Nanobody replacements against a RiboL-PSP-HEPN domain protein

The target is a RiboL-PSP-HEPN domain-containing protein from Actinomycetes.

Target sequence: MTSRGRAEVARRKQRLTSLFKTIDGADLSGELISHYSRYLCILTSGFVEQSVKELVTEYCRKRSSEPIQRYVGSQLKKLRNIDSEKLKQLIESFSVEWWREISEKYPDQLESIGSIATVRNNVSHGGDTGITMSTMLQYFNDACILMDKLSEVFDPE

Starting nanobody, numbered sequentially rather than by an antibody scheme: QVQLVESGGGLVQAGGSLRLSCTASGYSVSDFVMAWYRQAPGKERELVAAIFNDGSTGYADSVKGRFTISRDNTKNTVSLQMDSLKPEDTAVYYCNAEPPDLSSPIDGPFWGQGTQVTVSS

The two are predicted to dock like this:
Amino acid sequence: MTSRGRAEVARRKQRLTSLFKTIDGADLSGELISHYSRYLCILTSGFVEQSVKELVTEYCRKRSSEPIQRYVGSQLKKLRNIDSEKLKQLIESFSVEWWREISEKYPDQLESIGSIATVRNNVSHGGDTGITMSTMLQYFNDACILMDKLSEVFDPE
Amino acid sequence: QVQLVESGGGLVQAGGSLRLSCTASGYSVSDFVMAWYRQAPGKERELVAAIFNDGSTGYADSVKGRFTISRDNTKNTVSLQMDSLKPEDTAVYYCNAEPPDLSSPIDGPFWGQGTQVTVSS
């Protein structure tokens, strides 16, 4: 029986996977692909952000009192556009050893999380990005791998 | 609960025009990436046109230059003006709404029920 944290990660992953397949498989103009690539970057950033928040929330729900859950929830509301540094700070606040393992085993995925955050910031400020559909597929795959690892850490079966 | 209702479909001769309309309730169309898809008999649903939060638009190659997507925030509608229609444009056309990002509590995607467009030769 899947817990709430894993279930929310899986639901968001499945939904976003379906959209990636639709756009990647379509015969679209370069302009439309470019717009969708930027949009998909925003969605992928949101997938990371919401997955992290839901996993940490579930972890605390199972292991702490209501006042602590409320405090953690208030801190998670401040967390936006997660990059590798923000993820480091969050994970190290629970365990330096958890971060050591993640950073040693998932350097490419962490790099992709940082790239997603950078592109999202550029898009939000009206910047033109050269982000391609191919690159976004790679970033999304890396994000999925990392969120699966965080699911093991924060919402173990 | 976003609800999408399409209208404006029908039968038209090749070379003719139709204007499809999609009215949203529950949320503003400007909060979503709004799109038109179509599905011909025996084919997969395909993306036709989209309008993004910043007003940018894009089209499938097969309809570019003939179709125009637009948004009217006052009426909370998204429209697809279809000119120079061809028999291969015959399909059920669906309005689609995708949320601006996944950090929002707004869920999706949302789909209308579809409106039939038939282009006779």
């Amino acid at each position: 029986m899947t817990s709430r944290g894993r279930a929310e990660v899986a639901r968001r992953k499945q939904r976003l996977t379906s959209l990636f397949k639709t756009i990647d498989g379509a015969d679209l103009s370069g302009e439309l692909i470019s717009h969708y690539s930027r949009y998909l970057c925003i969605l992928t950033s949101g997938f990371v952000e919401q997955s992290v928040k839901e996993l940490v929330t579930e972890y605390c729900r199972k292991r702490s009192s209501e006042p602590i859950q409320r405090y953690v929830g208030s801190q998670l509301k401040k967390l936006r556009n997660i990059d590798s540094e923000k993820l480091k700070q969050l994970i190290e606040s629970f365990s330096v050893e958890w971060w050591r393992e993640i950073s040693e085993k998932y350097p490419d995925q962490l790099e992709s999380i940082g790239s997603i955050a950078t592109v999202r910031n550029n898009v939000s400020h009206g910047g033109d990005t050269g982000i391609t559909m191919s690159t976004m597929l790679q970033y999304f795959n890396d994000a999925c791998i990392l969120m699966d690892k965080l699911s093991e850490v924060f919402d173990p079966e | 609960q976003v609800q999408l209702v399409e209208s404006g479909g029908g039968l038209v001769q090749a070379g003719g025009s139709l204007r499809l309309s999609c009215t949203a309730s529950g949320y503003s169309v400007s909060d979503f990436v709004m799109a038109w898809y179509r599905q011909a008999p025996g084919k997969e649903r395909e993306l036709v046109a989209a309008i993004f939060n910043d007003g940018s638009t894009g089209y499938a190659d097969s309809v570019k230059g003939r179709f125009t997507i637009s948004r009217d925030n006052t009426k909370n509608t998204v429209s697809l003006q279809m000119d120079s229609l061809k028999p291969e444009d015959t399909a059920v056309y669906y309005c689609n709404a995708e949320p601006p990002d996944l950090s929002s509590p707004i869920d999706g995607p949302f789909w209308g029920q579809g409106t039939q467009v038939t282009v006779s030769s």

All structures and binding effects here come from computation, not measurement.

1. Q: What does Gly58→His + Leu102→Ile, in the binder's CDR2 and CDR3, do to the starting design?

A: It is predicted to diminish binding sharply. In the starting design, Gly58 only grazes the target's Leu32, while Leu102 packs against the target's Phe47. The mutant yields no reliable bound structure. Histidine adds a ring where there was no side chain, and isoleucine branches closer to the backbone than leucine, so either could spoil the fit.

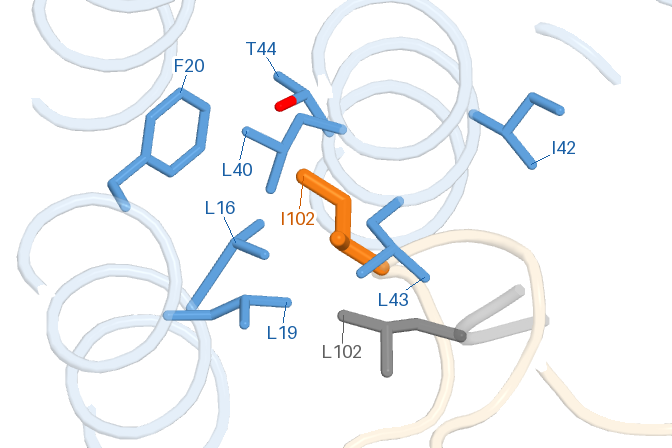
Leu102→Ile overlaid on the earlier pose near target Leu16, Leu19, Ile42 and Leu43, with the old side chain gray, the new one orange and target residues blue. Here and below, any dashes link polar atoms that lie close in one sampled model; the description keeps to bonds found in a majority of the models.

2. Q: How does the binder fare with Ala50→Tyr in CDR2 + Pro99→Ala in CDR3?

A: It underperforms badly in silico against the starting design. Ala50 rests against the target's Tyr36, and Pro99 packs on target Arg15 while making a backbone hydrogen bond to target Tyr39. The mutant cannot be placed with confidence. Tyrosine may be too large for the alanine's space, and removing proline may loosen the loop.

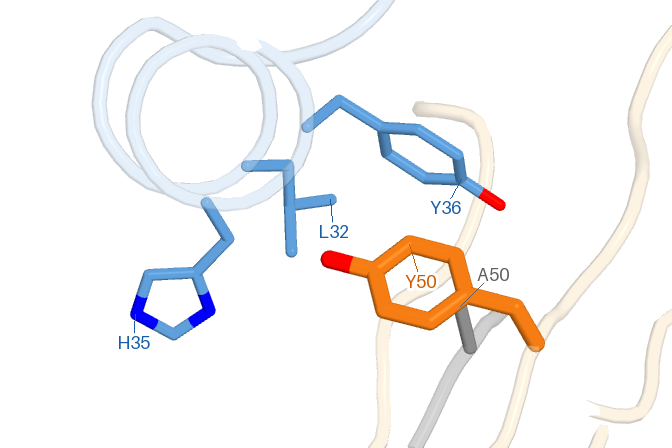
Ala50→Tyr with target Leu32, His35 and Tyr36.

3. Q: What follows from Phe52→Tyr in CDR2 + Asp101→Ile in CDR3?

A: Predicted binding is greatly reduced. The binder's Phe52 nestles among the target's Leu32, His35, Tyr36 and Tyr39, whereas Asp101 merely brushes target Ile42 and Leu43. No dependable pose emerges. An added hydroxyl could be awkward in that largely aromatic patch, although the isoleucine may share the blame.

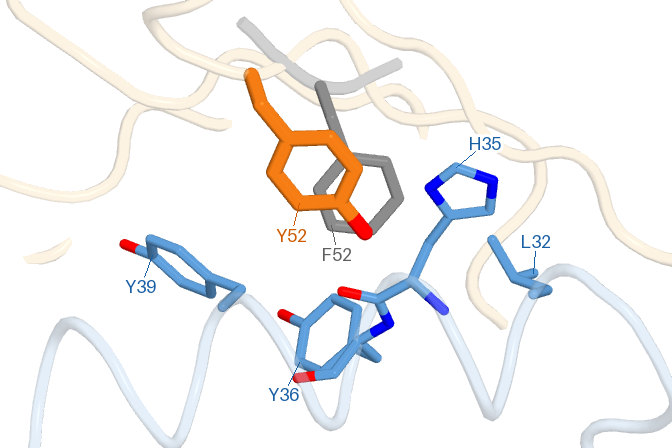
Phe52→Tyr with target Leu32, His35, Tyr36 and Tyr39.

4. Q: What is the effect of Gly58→Val + Ser103→Asp, in CDR2 and CDR3?

A: This mutant falls far below the starting design in silico. Val58 reaches the target's Leu32, His35 and Tyr36, but the binder loses the packing of Phe52 on Leu32 and Glu98 on Tyr39, along with Tyr59's backbone hydrogen bond to Ser29. Asp103 hydrogen-bonds to target Gln50, which the serine packed against, yet sits near the negative Glu49. Both displaced contacts and charge repulsion are plausible costs.

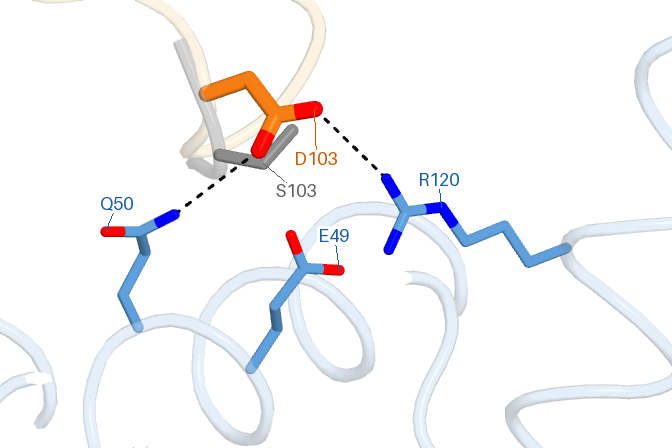
Ser103→Asp with target Glu49, Gln50 and Arg120.

5. Q: What happens with Ser56→Met in CDR2 + Pro100→Ser in CDR3?

A: Predicted binding is essentially unchanged, and the starting design remains the best design so far. Met56 lies against the target's His35, as serine did. At position 100, serine stays as loosely associated with target Tyr39, Ile42 and Leu43 as proline was. Both positions seem to allow some variation.

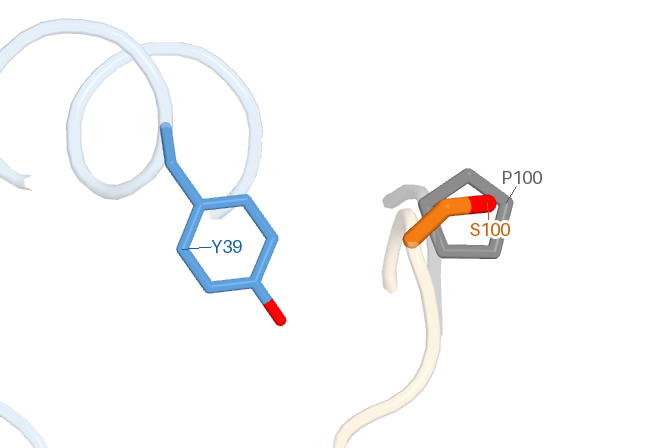
Pro100→Ser with target Tyr39.

6. Q: How does Ala50→Leu + Ser103→Tyr compare with the starting design?

A: The pair is predicted to diminish binding severely. Small binder side chains that fitted against the target's Tyr36 and Gln50 both become bulky, and the modelled complex is too uncertain to interpret. This is another loss involving a larger residue at 50, which suggests limited room there without isolating the cause.

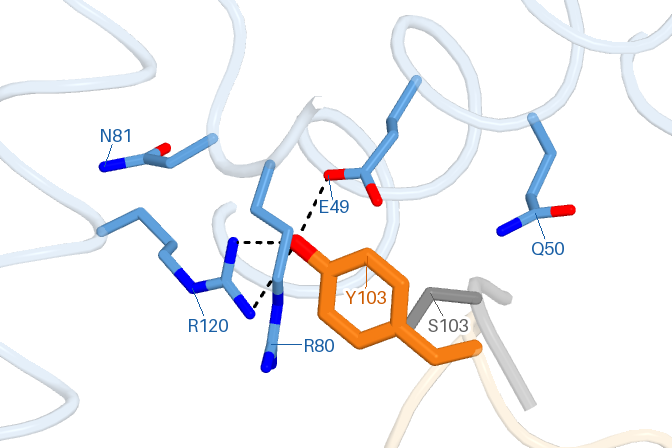
Ser103→Tyr with target Glu49, Gln50, Arg80, Asn81 and Arg120.

7. Q: What comes of Gly58→Val + Leu102→Tyr?

A: Predicted binding drops steeply, and no trustworthy pose is found. Tyrosine puts a rigid ring with a polar tip where the binder's leucine met the target's Phe47, and valine again fills the space beside target Leu32. Each replacement of Leu102 has come with one at Gly58, so their effects cannot be separated.

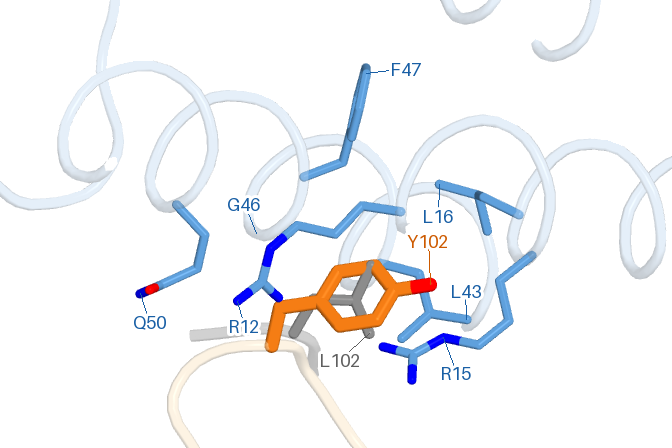
Leu102→Tyr with target Arg15, Leu16, Leu43, Phe47 and neighbors.

8. Q: What does Ser56→Asn in CDR2 + Gly108→Leu in CDR3 do?

A: It is predicted to boost binding, and the mutant becomes the best design so far. Asn56 keeps the packing on the target's His35. Leu108 gives up glycine's backbone hydrogen bond to target Arg15 and only skims Arg11 and Arg15. The gains appear elsewhere in the binder: Asp61 forms a backbone-to-backbone hydrogen bond with target Asp27, Ser103 hydrogen-bonds to Glu49, and Asp107 adds a salt bridge to Arg12. A small resettling of the binder may therefore matter more than either new side chain's own contacts.

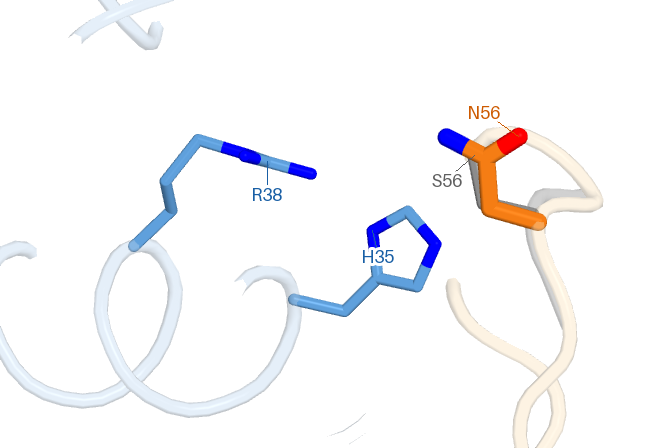
Ser56→Asn with target His35 and Arg38.

9. Q: With Asn56 and Leu108 in place, what is the effect of Ser103→Thr + Leu108→Glu?

A: Predicted binding is improved, and both replacements are carried forward. Ser103's hydrogen bond to the target's Glu49 gives way to packing of Thr103 on Glu49 and Gln50. Threonine offers an extra methyl group without adding charge. Glu108 only grazes target Arg15 and forms no salt bridge, though a negative charge may suit this arginine-rich stretch. Neither replacement can be credited alone.

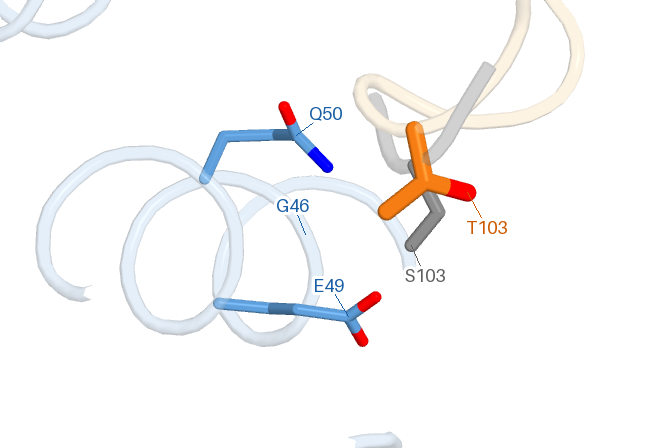
Ser103→Thr with target Gly46, Glu49 and Gln50.

10. Q: How does the design respond to Phe52→Trp + Pro100→Glu?

A: It underperforms the best design so far by a wide margin in silico, with no convincing bound arrangement. Tryptophan's double ring may not fit where the binder's Phe52 meets target Leu32, His35, Tyr36 and Tyr39. Position 100 accepted serine earlier, but glutamate brings a charge near the target's hydrophobic Ile42 and Leu43, another possible penalty.

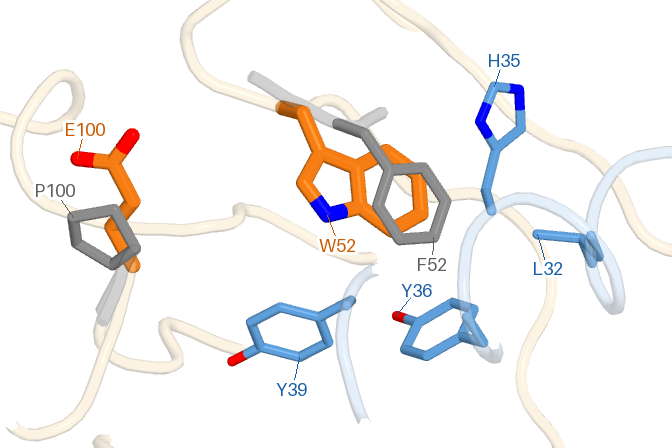
Phe52→Trp + Pro100→Glu with target Leu32, His35, Tyr36 and Tyr39.

11. Q: What about Phe52→Val + Pro109→Gln, in CDR2 and CDR3?

A: A large reduction in binding is predicted. Valine is hydrophobic but probably too short to cover the target surface that phenylalanine spans. Glutamine replaces a rigid proline that lay against the target's Arg15. The mutant's placement is unreliable, so these explanations remain conjecture.

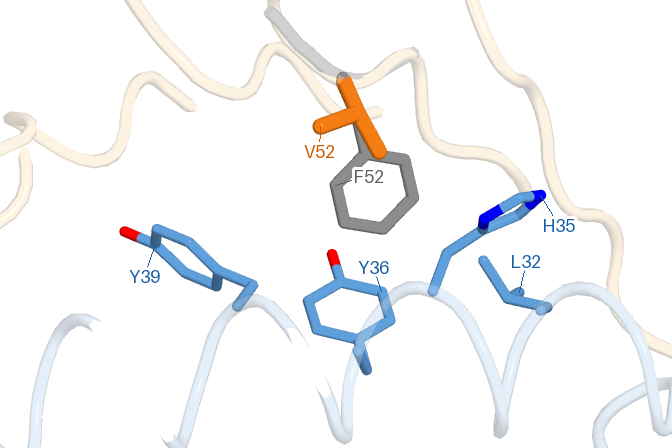
Phe52→Val overlaid on the earlier pose, with target Leu32, His35, Tyr36 and Tyr39.

12. Q: What results from Phe52→Ile + Asp101→Ser?

A: Predicted binding is again much reduced. Ile52 still packs on the target's His35 and Tyr36 but no longer on Leu32 or Tyr39, suggesting that hydrophobicity cannot substitute for the ring's shape. In the best design so far, Asp101 forms a salt bridge with target Arg120, whereas Ser101 just brushes Ile42 and Leu43. The binder's Val33 gains packing on Tyr36, but Asp107 loses its salt bridge to Arg11.

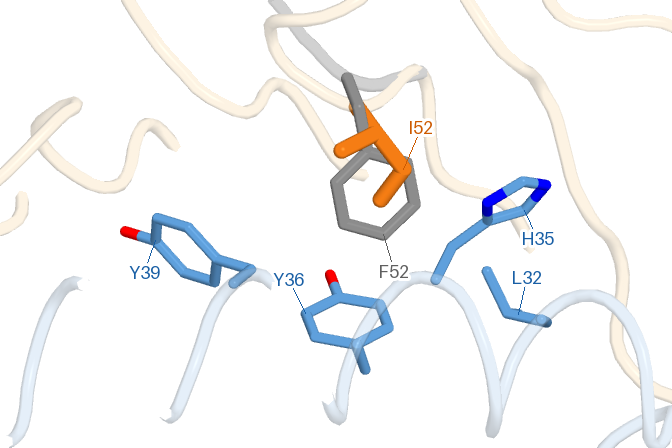
Phe52→Ile with target Leu32, His35, Tyr36 and Tyr39.

13. Q: How does Ala50→Trp + Asn56→Tyr, both in CDR2, turn out?

A: This mutant underperforms heavily in silico. Trp50 still meets the target's Tyr36, and Tyr56 extends from His35 to target Glu31 and Leu32. However, the binder's Tyr59 and Asp61 lose their hydrogen bonds to target Ser29. The larger rings may prop the binder away from that loop, so that added packing costs well-placed polar contacts.

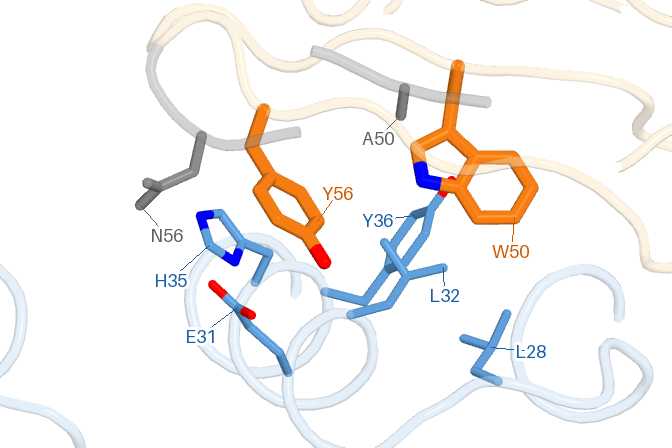
Ala50→Trp + Asn56→Tyr with target Leu28, Glu31, Leu32, His35 and Tyr36.

14. Q: What does Tyr59→Lys in CDR2 + Asp101→Gly in CDR3 do?

A: It is predicted to diminish binding. Lys59 preserves the hydrogen bonding to the target's Ser29, as expected for contacts made through the backbone. Gly101 loses the salt bridge to target Arg120 and scarcely reaches Leu43. Nearby, the binder's Leu102 comes off target Gly46, and Thr103 off Glu49 and Gln50. Glycine may let this part of CDR3 slip, though a cost from lysine is not excluded.

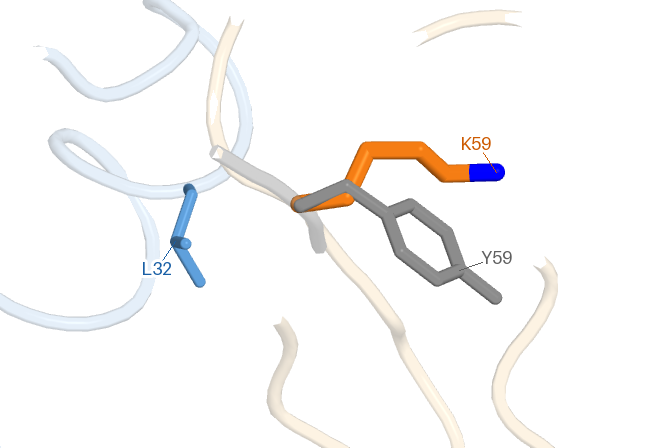
Tyr59→Lys with target Leu32.

15. Q: What is the outcome of Asp101→Leu + Thr103→Leu, both in CDR3?

A: Predicted binding is reduced relative to the best design so far. Leu101 trades the salt bridge with the target's Arg120 for packing on Ile42. Leu103 keeps contact with target Gln50 but not Glu49, and the binder's Leu102 shifts from Gly46 toward Arg15. The extra hydrophobic bulk seems to reposition the loop unfavorably beside these polar target residues.

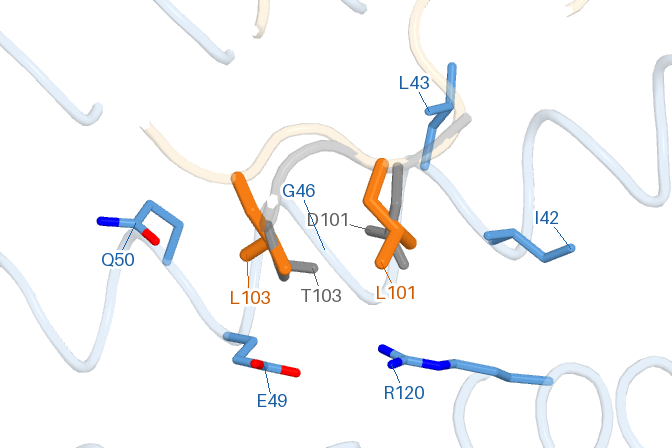
Asp101→Leu + Thr103→Leu with target Ile42, Glu49, Gln50, Arg120 and neighbors.

16. Q: How does Thr57→Ser in CDR2 + Ser104→Gly in CDR3 fare?

A: It outperforms the best design so far in silico, and both replacements are kept. The contacts do not explain why. Thr57 lightly touches the target's Glu31 and His35, Ser57 only His35, and neither residue at 104 holds a lasting contact. The binder even loses Asp101's salt bridge to Arg120 and Thr103's packing on Gln50. Those contacts are thus dispensable here, and their loss alone may not account for the earlier declines.

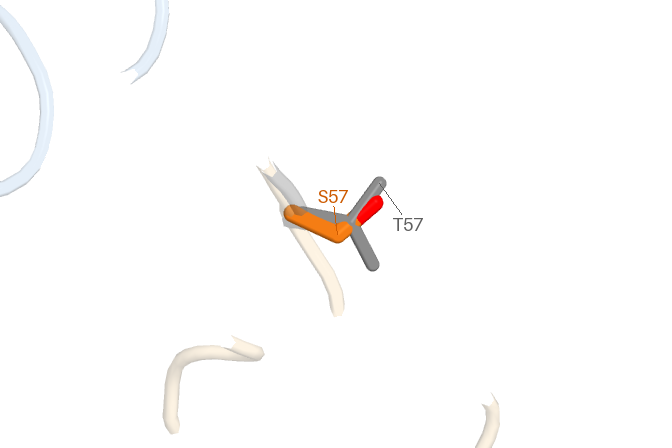
Thr57→Ser, with no target residue close enough to be drawn.

17. Q: What happens with Phe52→Gly in CDR2 + Glu98→Asp in CDR3?

A: Predicted binding is greatly reduced, and the binder adopts a different pose. Gly52 retains only a faint touch on the target's Leu32. Glu98 packed on target Tyr39, but the shorter Asp98 packs against and hydrogen-bonds to His35. Removing the ring may release the anchor that sets the binder's orientation, though the aspartate could contribute.

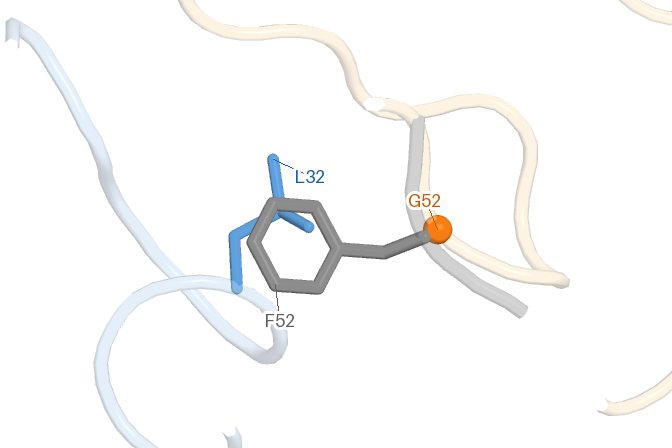
Phe52→Gly with target Leu32, the old binder overlaid on the new pose.

The best design overall is mutant 16, which carries Ser56→Asn + Thr57→Ser + Ser103→Thr + Ser104→Gly + Gly108→Glu. It far outperforms the starting design in silico, and its interface is predicted with confidence.

Final sequence: QVQLVESGGGLVQAGGSLRLSCTASGYSVSDFVMAWYRQAPGKERELVAAIFNDGNSGYADSVKGRFTISRDNTKNTVSLQMDSLKPEDTAVYYCNAEPPDLTGPIDEPFWGQGTQVTVSS

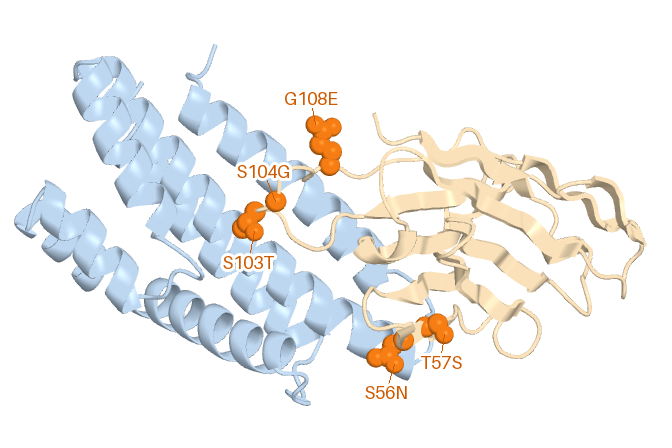
The whole final complex, with the target pale blue, the binder pale orange and side chains that differ from the start as orange spheres.

The predictions favor a binder that sets Phe52 against the target's helical patch of Leu32, His35, Tyr36 and Tyr39, supported by Val33, Leu47, Asn56 and Glu98, with Pro99's backbone bonded to Tyr39. Every mutant replacing Phe52 fares far worse in silico, as does every one enlarging Ala50 or Gly58, although each carries a second replacement. Keeping phenylalanine at 52 and minimal side chains at 50 and 58 is the best-supported choice.

Around that core, the models favor hydrogen bonds from the binder's Tyr59 and Asp61 to the target's Asp27–Ser29 loop, a positive Lys64 opposite Glu31, and Tyr37 against Thr22. In CDR3, they favor a hydrophobic Leu102 against target Leu16, Leu43, Gly46 and Phe47, a small neutral Thr103 beside Glu49, a negative Asp107 pairing with Arg11 and Arg12, and Pro109 on Arg15. They argue against bulk or negative charge at 103, and against added packing that pulls the binder off the target's Ser29.